# An antibody Fv against a PUA-like domain

The target was a bacterial rRNA small subunit methyltransferase F RNA-binding PUA-like domain-containing protein.

Target sequence: MSKKIELAVEFLKNRFGIENLNENFVLIDRGDIWITSKEALKVKENLKFNRIGIRLIRVFKNNFKLTTSGSQVIGYLAKKNVLVLEDEKLALSYIKGNDIYSNFENLQKGQVIVKFKNDILGIGLYDGNKIKNQIPIPKRISD

Starting Fv, numbered sequentially along each chain: VH: QVQLVQSGAEVKKPGASVKVSCKASGYTSTNYAIHWVRQAPGQGLEWIGKIDFEDGDTHFNQKFEDRATLTVDRSTSTVYMELSSLRSEDTAVYYCAKMKNAGFRYWGQGTTVTVSS VL: DIQMTQSPSSLSASVGDRVTITCRTSGNVQFNLAWYQQKPGKAPKLLIYNAHRLADAVPSRFSGSGSGTDYTLTISSLQPEDFATYYCQHYYGPPLTFGGGTKVEIK

Backbone model:
């Protein structure tokens, strides 16, 4: 396991309380950290594909950032910095790309995982005043 | 449970300053903000600004930005609002308030500040 | 800055009446709107948040509705304890602003 992968796992634990990833998941260092399954790795040699898995964590010089796609794979394990929306209208507004405003006392500034019921909507960025929408434009629903 | 307790009434002359305290209790987290809202006699509610308890970051209504100061003492869980260069129109009840997710769920009891010559 | 226009400024109603108070915003507040009740000498009390969510321990006769720039507080059957002033307030970014208030008086 590379040192970068070890740091990424520690980031997931420290930021989101994500521990004990499913043993069938495999993390791959491609500059950014990617996640795939053991089964997908076995099939790779039998198929003419250049890529497998999902970009889990973007790696920057001094930090890591969980991706929206990554949060949808492992976010069910998160125990901290998770906002659970109870309001369908706010959840729909968020999926459309709008921000959520408020002072959330159980969220630390930085990346947060935004959920509605059991559905992970994506990543937001909490600055103490609002959760800025971080859903990539292609993944947002239109009006 | 969650409580916001404010300092007592103040009487000031024009040009003076007033410092109102708001002590928070019943929290297990330091990741919250305290807002300040005032209400002149017979008038509506006016937002002054907010301070983030954890790092002291502030945001103000532009009307008050040059006269209002918000500070936090983390050791006592107390936030202070200071308003300088007082005028008679600053006579009001001053509230501290805190959101729970959205909206001001928790309010202090209010501090009456009277500015008279 | 988002301005809040609340109407009516006052109304008189009888116990049991349905009361409707409106709040218009100068820009879309994306359901970031609250309603408060205030009785003389008391701090405001949160009734509704996120435009339509009932706050804890608030009677179900209170409801909120609306979207965009038009929001409504409804009291389905006015009770004697509902005699108060009501305020809307947005929290869609600073500055936070309140409506001018609606005084509800019993006939």
């Amino acid at each position: 396991m590379s040192k970068k992968i070890e740091l990424a796992v520690e980031f997931l634990k420290n930021r989101f309380g994500i521990e004990n990833l499913n043993e069938n998941f495999v993390l791959i260092d491609r500059g950014d950290i990617w996640i795939t399954s053991k089964e997908a790795l076995k099939v790779k040699e039998n198929l003419k594909f250049n890529r497998i898995g999902i970009r889990l964590i973007r790696v920057f010089k001094n930090n890591f950032k969980l991706t929206t796609s990554g949060s949808q794979v492992i976010g069910y394990l998160a125990k901290k910095n998770v906002l659970v929306l109870e309001d369908e209208k706010l959840a729909l507004s968020y999926i459309k790309g709008n921000d959520i405003y408020s002072n959330f006392e159980n969220l630390q500034k930085g990346q947060v995982i935004v959920k509605f019921k059991n559905d992970i909507l994506g990543i937001g960025l909490y600055d103490g005043n609002k959760i800025k929408n971080q859903i990539p434009i292609p993944k947002r629903i239109s009006d | 449970q969650v409580q916001l307790v404010q300092s007592g009434a103040e009487v000031k002359k024009p040009g003076a300053s007033v410092k109102v305290s708001c002590k928070a209790s019943g929290y297990t987290s330091t990741n919250y903000a305290i807002h300040w809202v005032r209400q002149a006699p017979g008038q509506g509610l006016e937002w002054i600004g907010k301070i983030d308890f954890e790092d002291g970051d502030t945001h103000f209504n532009q009307k008050f930005e040059d006269r209002a100061t918000l500070t936090v003492d983390r050791s006592t869980s107390t936030v202070y609002m200071e308003l300088s260069s007082l005028r008679s129109e600053d006579t009001a009840v001053y509230y501290c308030a805190k959101m729970k997710n959205a909206g001001f769920r928790y309010w202090g009891q209010g501090t009456t500040v009277t500015v008279s010559s | 800055d988002i301005q809040m226009t609340q109407s009516p400024s006052s109304l008189s109603a009888s116990v049991g009446d349905r009361v409707t108070i409106t709040c218009r915003t100068s820009g879309n507040v994306q359901f970031n709107l609250a309603w408060y009740q205030q009785k003389p000498g008391k701090a405001p009390k949160l009734l509704i948040y996120n435009a339509h969510r009932l706050a804890d321990a608030v009677p179900s006769r209170f409801s909120g509705s609306g979207s965009g720039t038009d929001y409504t507080l409804t009291i389905s059957s006015l009770q004697p304890e509902d005699f108060a002033t009501y305020y809307c307030q947005h929290y869609y970014g600073p500055p936070l602003t309140f409506g001018g208030g609606t005084k509800v008086e019993i006939k």

All structures and binding effects here were computed, and none has been tested experimentally.

## The CDR3 loops and their neighbors

The first mutant combined heavy-chain D52->H and N101->Q with light-chain Y92->K. D52 had formed a salt bridge with target K109, N101 had touched target F104 and made a backbone hydrogen bond to S102, and Y92 had rested on target Y101. Together, the edits appeared to favor binding in the model and were carried forward. H52 now simply lay against K109, while Q101 and K92 kept their predecessors' partners, so these contacts did not explain the gain.

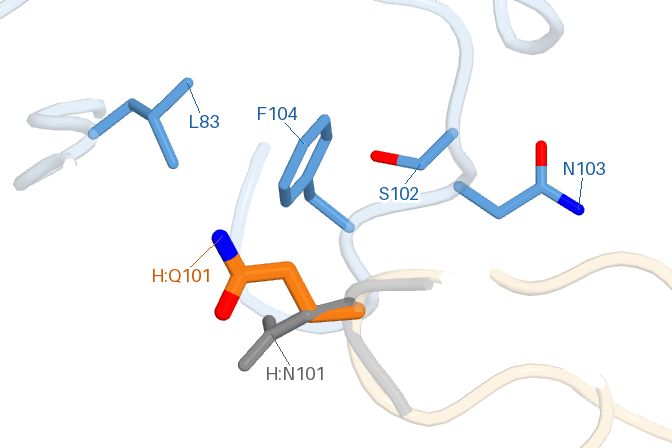
Heavy-chain N101->Q, old side chain gray and new orange, with target S102, N103 and F104 in blue. Throughout, dashed lines are the polar contacts of just the one model drawn; the discussion ignores those that don't recur across predictions.

Next, light-chain K92->Y restored the tyrosine where lysine touched target Y101. Scoring suggested poorer binding. The tyrosine still met Y101, so I suspect a slim, flexible side chain fitted that ring better, and that lysine contributed to the earlier gain.

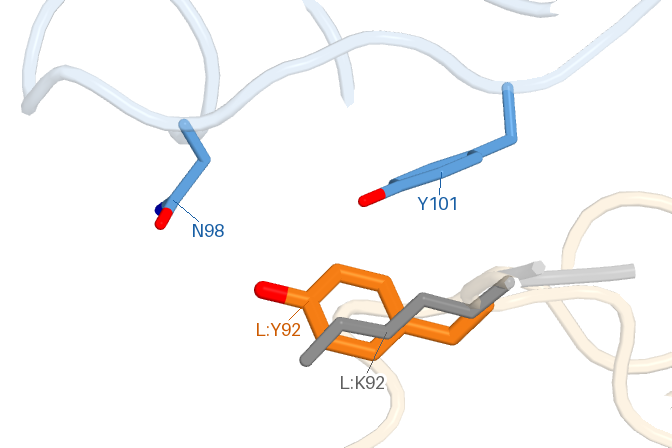
Light-chain K92->Y beside target N98 and Y101.

Heavy-chain M99->W came with light-chain N32->L and K92->R. M99 had grazed target S102 and N103, while N32 and K92 had leaned on target Y101. Relative to the best design so far, this was predicted to be a poorer binder. W99 hydrogen-bonded to S102, but neither L32 nor R92 sat firmly against Y101, which may have outweighed the new bond.

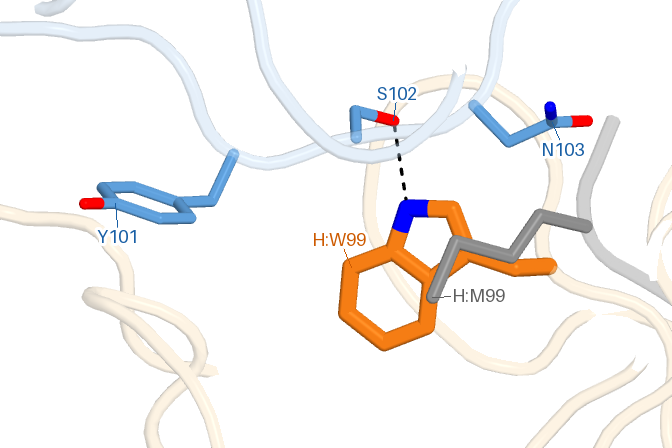
Heavy-chain M99->W with target Y101, S102 and N103.

Light-chain G93->A added a methyl group to a residue that only brushed target Y101. On its own, it appeared to disfavor binding strongly in the model. A93 held no stable target contact, and Y101 exchanged light-chain K92 for P94 and L96. Glycine probably allowed a loop shape that larger residues could not.

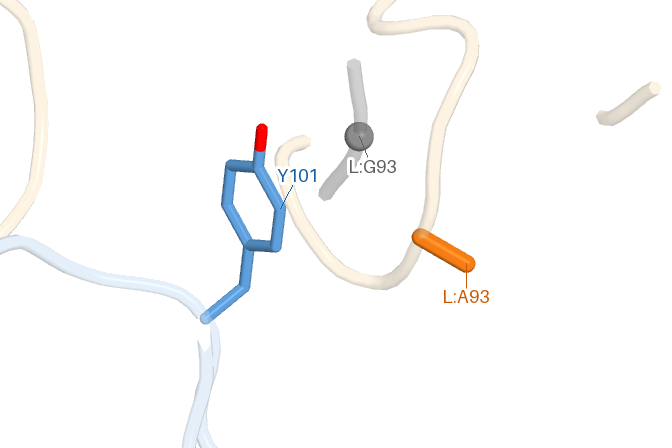
Light-chain G93->A near target Y101.

## The light chain along target E86 to Y101

Light-chain H52->Y, R53->T and K92->Y were tried together. H52 had hydrogen-bonded to target D87 and touched K89, R53 had held target E86 by a salt bridge and a backbone hydrogen bond, and K92 had met target Y101. Scoring suggested much poorer binding. The complex could not be modeled reliably, though removing two positive charges, one beside acidic residues, was a plausible cause.

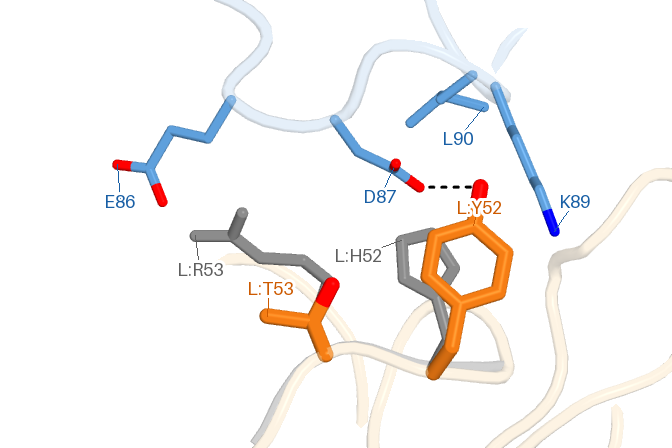
Light-chain H52->Y and R53->T with target E86, D87 and K89.

Heavy-chain N31->T accompanied light-chain F31->Q and G93->V. N31 had hydrogen-bonded to the target L107 backbone, F31 had rested on target K89, and G93 had skimmed target Y101. Against the best design so far, the mutant was predicted to be a far poorer binder. No trustworthy pose emerged, but losing the glycine was again a suspect.

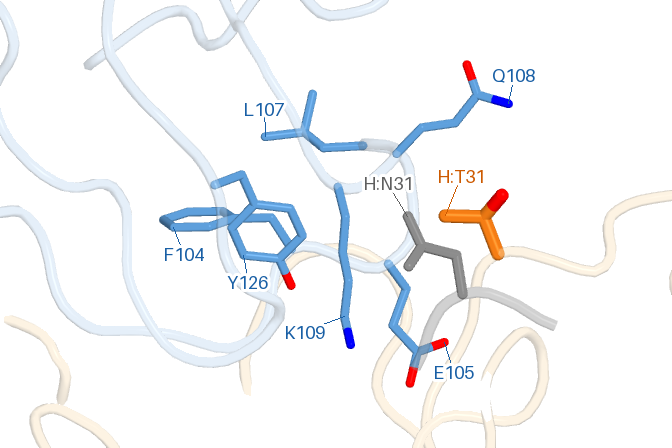
Heavy-chain N31->T near target E105, L107 and K109.

Light-chain F31->T replaced the ring lying against target K89. Taken alone, it was predicted to disfavor binding strongly. Threonine found no lasting partner, probably because a small polar group could not cover the lysine's hydrocarbon stem as a ring could.

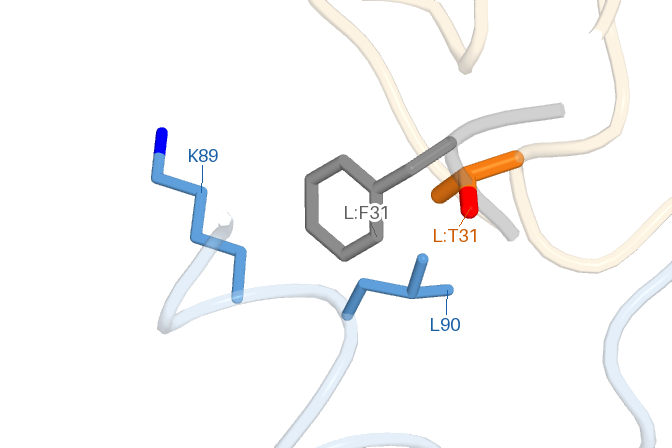
Light-chain F31->T beside target K89 and L90.

Light-chain N32->V, N50->Y and H52->E changed residues that had touched target Y101, L90, and the D87 and K89 pair, respectively. Scoring pointed to poorer binding. V32 stayed on Y101, Y50 added a hydrogen bond to that residue's backbone, and E52 formed a salt bridge with K89. The bond to D87 was gone, however, and placing a carboxylate near that aspartate may have been costly.

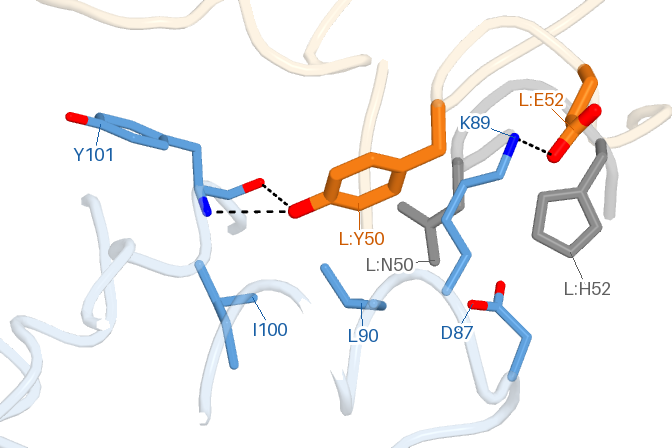
Light-chain N50->Y and H52->E with target D87, K89, L90 and Y101.

Light-chain K92->W put an indole where lysine met target Y101. Compared with the best design so far, it made a much poorer predicted binder. Its placement was too uncertain to read, but the result echoed tyrosine's and suggested that bulky rings fitted badly here.

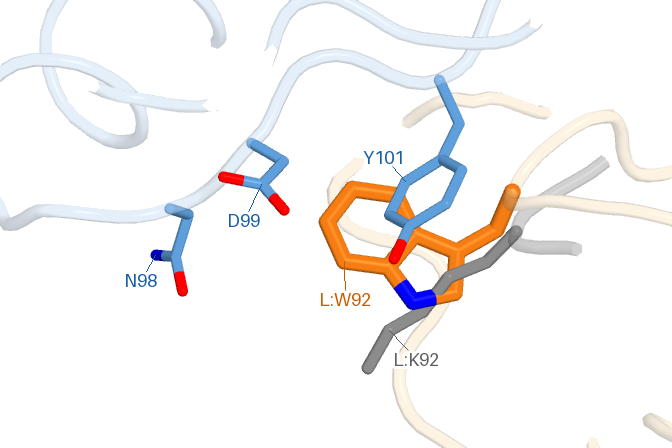
Light-chain K92->W near target N98, D99 and Y101.

## Target N103, N129 and the acidic edge

Heavy-chain K50->E reversed the charge of a residue hydrogen-bonded to target N103, N129 and the G128 backbone. By itself, the edit appeared to favor binding in the model, and it was carried forward. E50 kept only a bond to N129, which gained another from heavy-chain H52. Less positive charge near target K109 may have helped, though the contacts did not establish that.

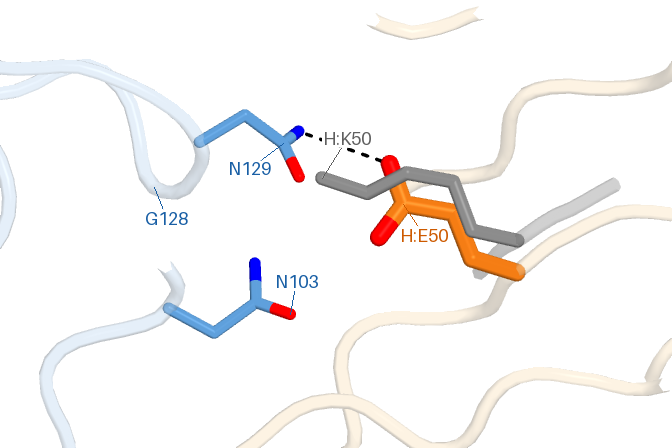
Heavy-chain K50->E with target N103, G128 and N129.

Heavy-chain A33->I joined light-chain R53->T and K92->Y. The old residues had touched target N103, the E86 and D87 pair, and Y101, respectively. Scoring suggested far poorer binding. I33 reached both N103 and N129, but heavy-chain H35 and M99 lost their hold on N103, and T53 scarcely reached D87. Isoleucine may have crowded its neighbors, although the already unfavorable Y92 was present too.

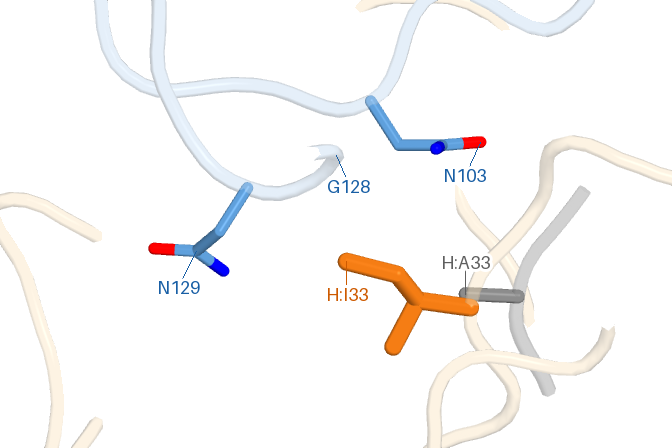
Heavy-chain A33->I beside target N103, G128 and N129.

Light-chain H52->Y, R53->T and K92->Y then returned alongside heavy-chain E50, again replacing contacts with target E86, D87, K89 and Y101. Relative to the best design so far, this was predicted to be a far poorer binder. Y52 touched K89 without bonding to D87, T53 bonded to D87 instead of E86, and Y92 met Y101. A looser grip on the acidic edge may have compounded the cost of Y92.

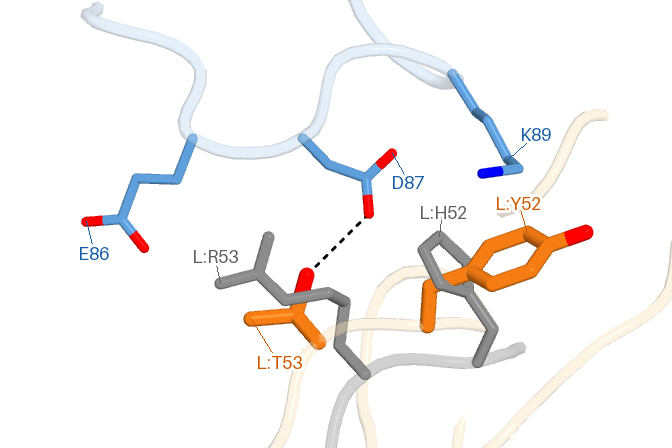
Light-chain H52->Y and R53->T facing target E86, D87 and K89.

## CDR-H3 over target S102

Heavy-chain M99->R and Q101->S came with light-chain K92->I. M99 had covered target S102 and N103, Q101 had made a backbone hydrogen bond to S102, and K92 had touched target Y101. As a set, they appeared to disfavor binding in the model. R99 added a bond to N103 and I92 stayed on Y101, but S101 disengaged. Losing a backbone bond suggested that the loop had shifted.

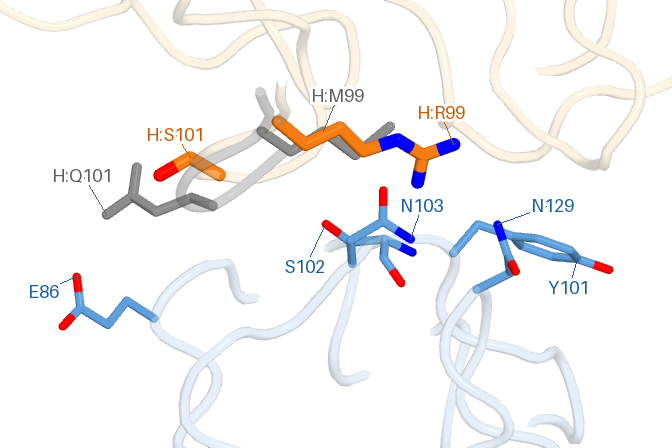
Heavy-chain M99->R and Q101->S with target Y101, S102 and N103.

Heavy-chain M99->F was combined with light-chain F31->S and H52->E. M99 had lain over target S102 and N103, F31 by now only grazed target K89, and H52 had engaged target D87 and K89. Scoring indicated much poorer binding. Without a dependable pose the cause was unclear, although every mutant lacking the F31 ring had fared badly.

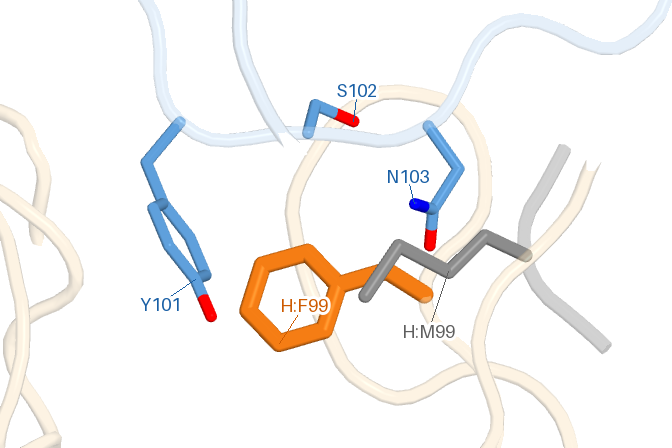
Heavy-chain M99->F near target Y101, S102 and N103.

## Around target E105, K109 and N129

Heavy-chain Y27->H and D55->Q and light-chain N50->T replaced, respectively, a hydrogen bond to target E105, a salt bridge to K109 and a hydrogen bond to D87. The mutant was predicted to bind about as well as the best design so far. H27 and Q55 hardly reached their partners, while T50 lay against target L90 and light-chain R53 gained a salt bridge with D87, perhaps offsetting the losses.

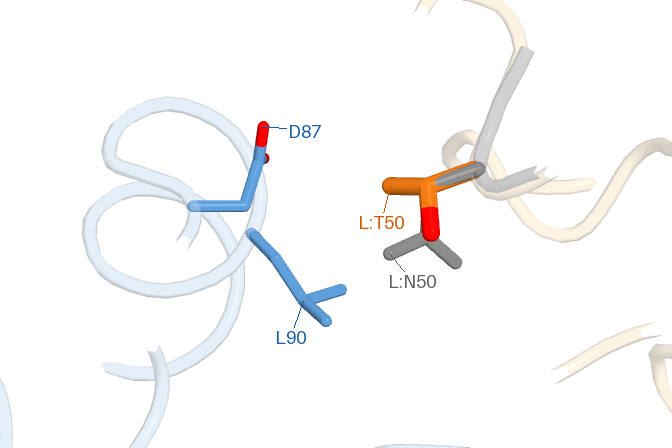
Light-chain N50->T with target D87 and L90.

Heavy-chain Y27->F and light-chain N32->P and P94->D altered residues touching target E105, Y101 and N129, respectively. Together they appeared roughly binding-neutral in the model. F27 only brushed E105, P32 remained on Y101, and D94 had no stable partner. New packing by heavy-chain K98 on E105, and by light-chain F31 on target L90 and S93, may have compensated.

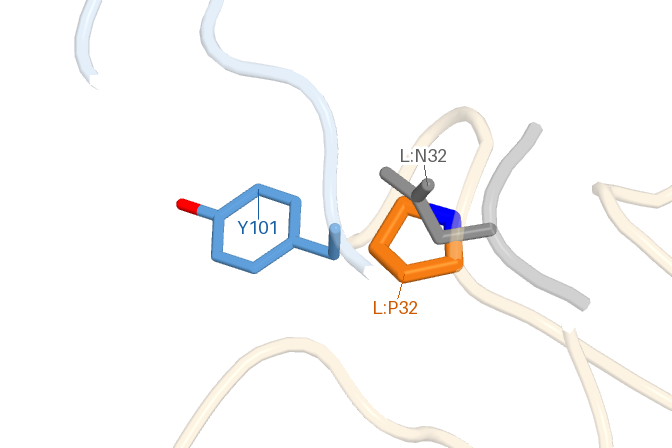
Light-chain N32->P beside target Y101.

Heavy-chain H59->R lengthened a side chain that just reached target N129. Scoring suggested essentially unchanged binding. R59 settled against N129, but heavy-chain E50 lost its hydrogen bond there and light-chain P94 its packing, apparently an even trade.

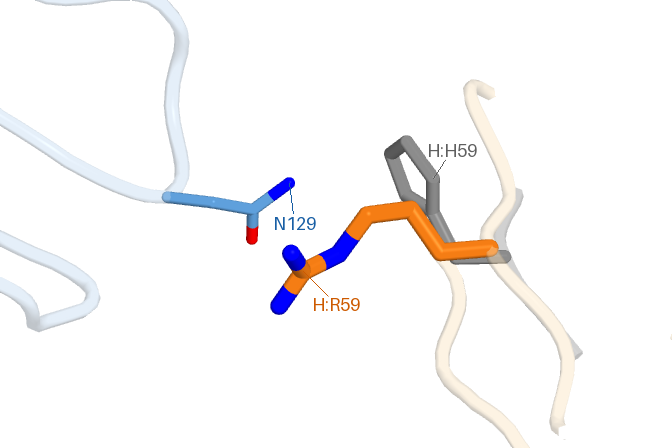
Heavy-chain H59->R beside target N129.

## The whole interface

The best design overall carried heavy-chain K50->E, D52->H and N101->Q with light-chain Y92->K. Its interface was modeled confidently, and it was predicted to bind far better than the starting Fv.

Final sequence: VH: QVQLVQSGAEVKKPGASVKVSCKASGYTSTNYAIHWVRQAPGQGLEWIGEIHFEDGDTHFNQKFEDRATLTVDRSTSTVYMELSSLRSEDTAVYYCAKMKQAGFRYWGQGTTVTVSS VL: DIQMTQSPSSLSASVGDRVTITCRTSGNVQFNLAWYQQKPGKAPKLLIYNAHRLADAVPSRFSGSGSGTDYTLTISSLQPEDFATYYCQHYKGPPLTFGGGTKVEIK

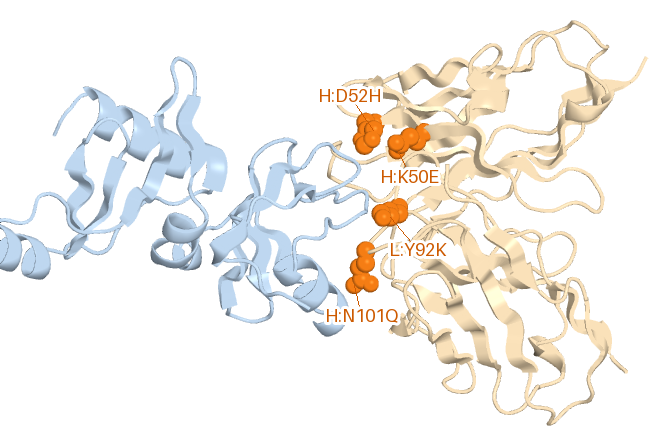
The final complex, target pale blue and binder pale orange, with side chains changed from the start as orange spheres.

On the heavy chain, the predictions favored glutamate over lysine at position 50, sharing target N129 with H52. The best model also kept a small A33, hydrogen-bonding H35 and flexible M99 around target N103, with Q101 making a backbone bond to target S102. Heavy-chain positions 27, 55 and 59 tolerated the changes tried.

On the light chain, they favored a slender lysine at 92 against target Y101, glycine at 93 and an aromatic ring at 31 near target K89. Hydrogen-bond donors H52 and R53 seemed to suit target D87 and E86, though they were only changed in combinations. The clearest things the predictions argued against were large rings at light-chain 92, adding a side chain at 93, and a small polar residue at 31.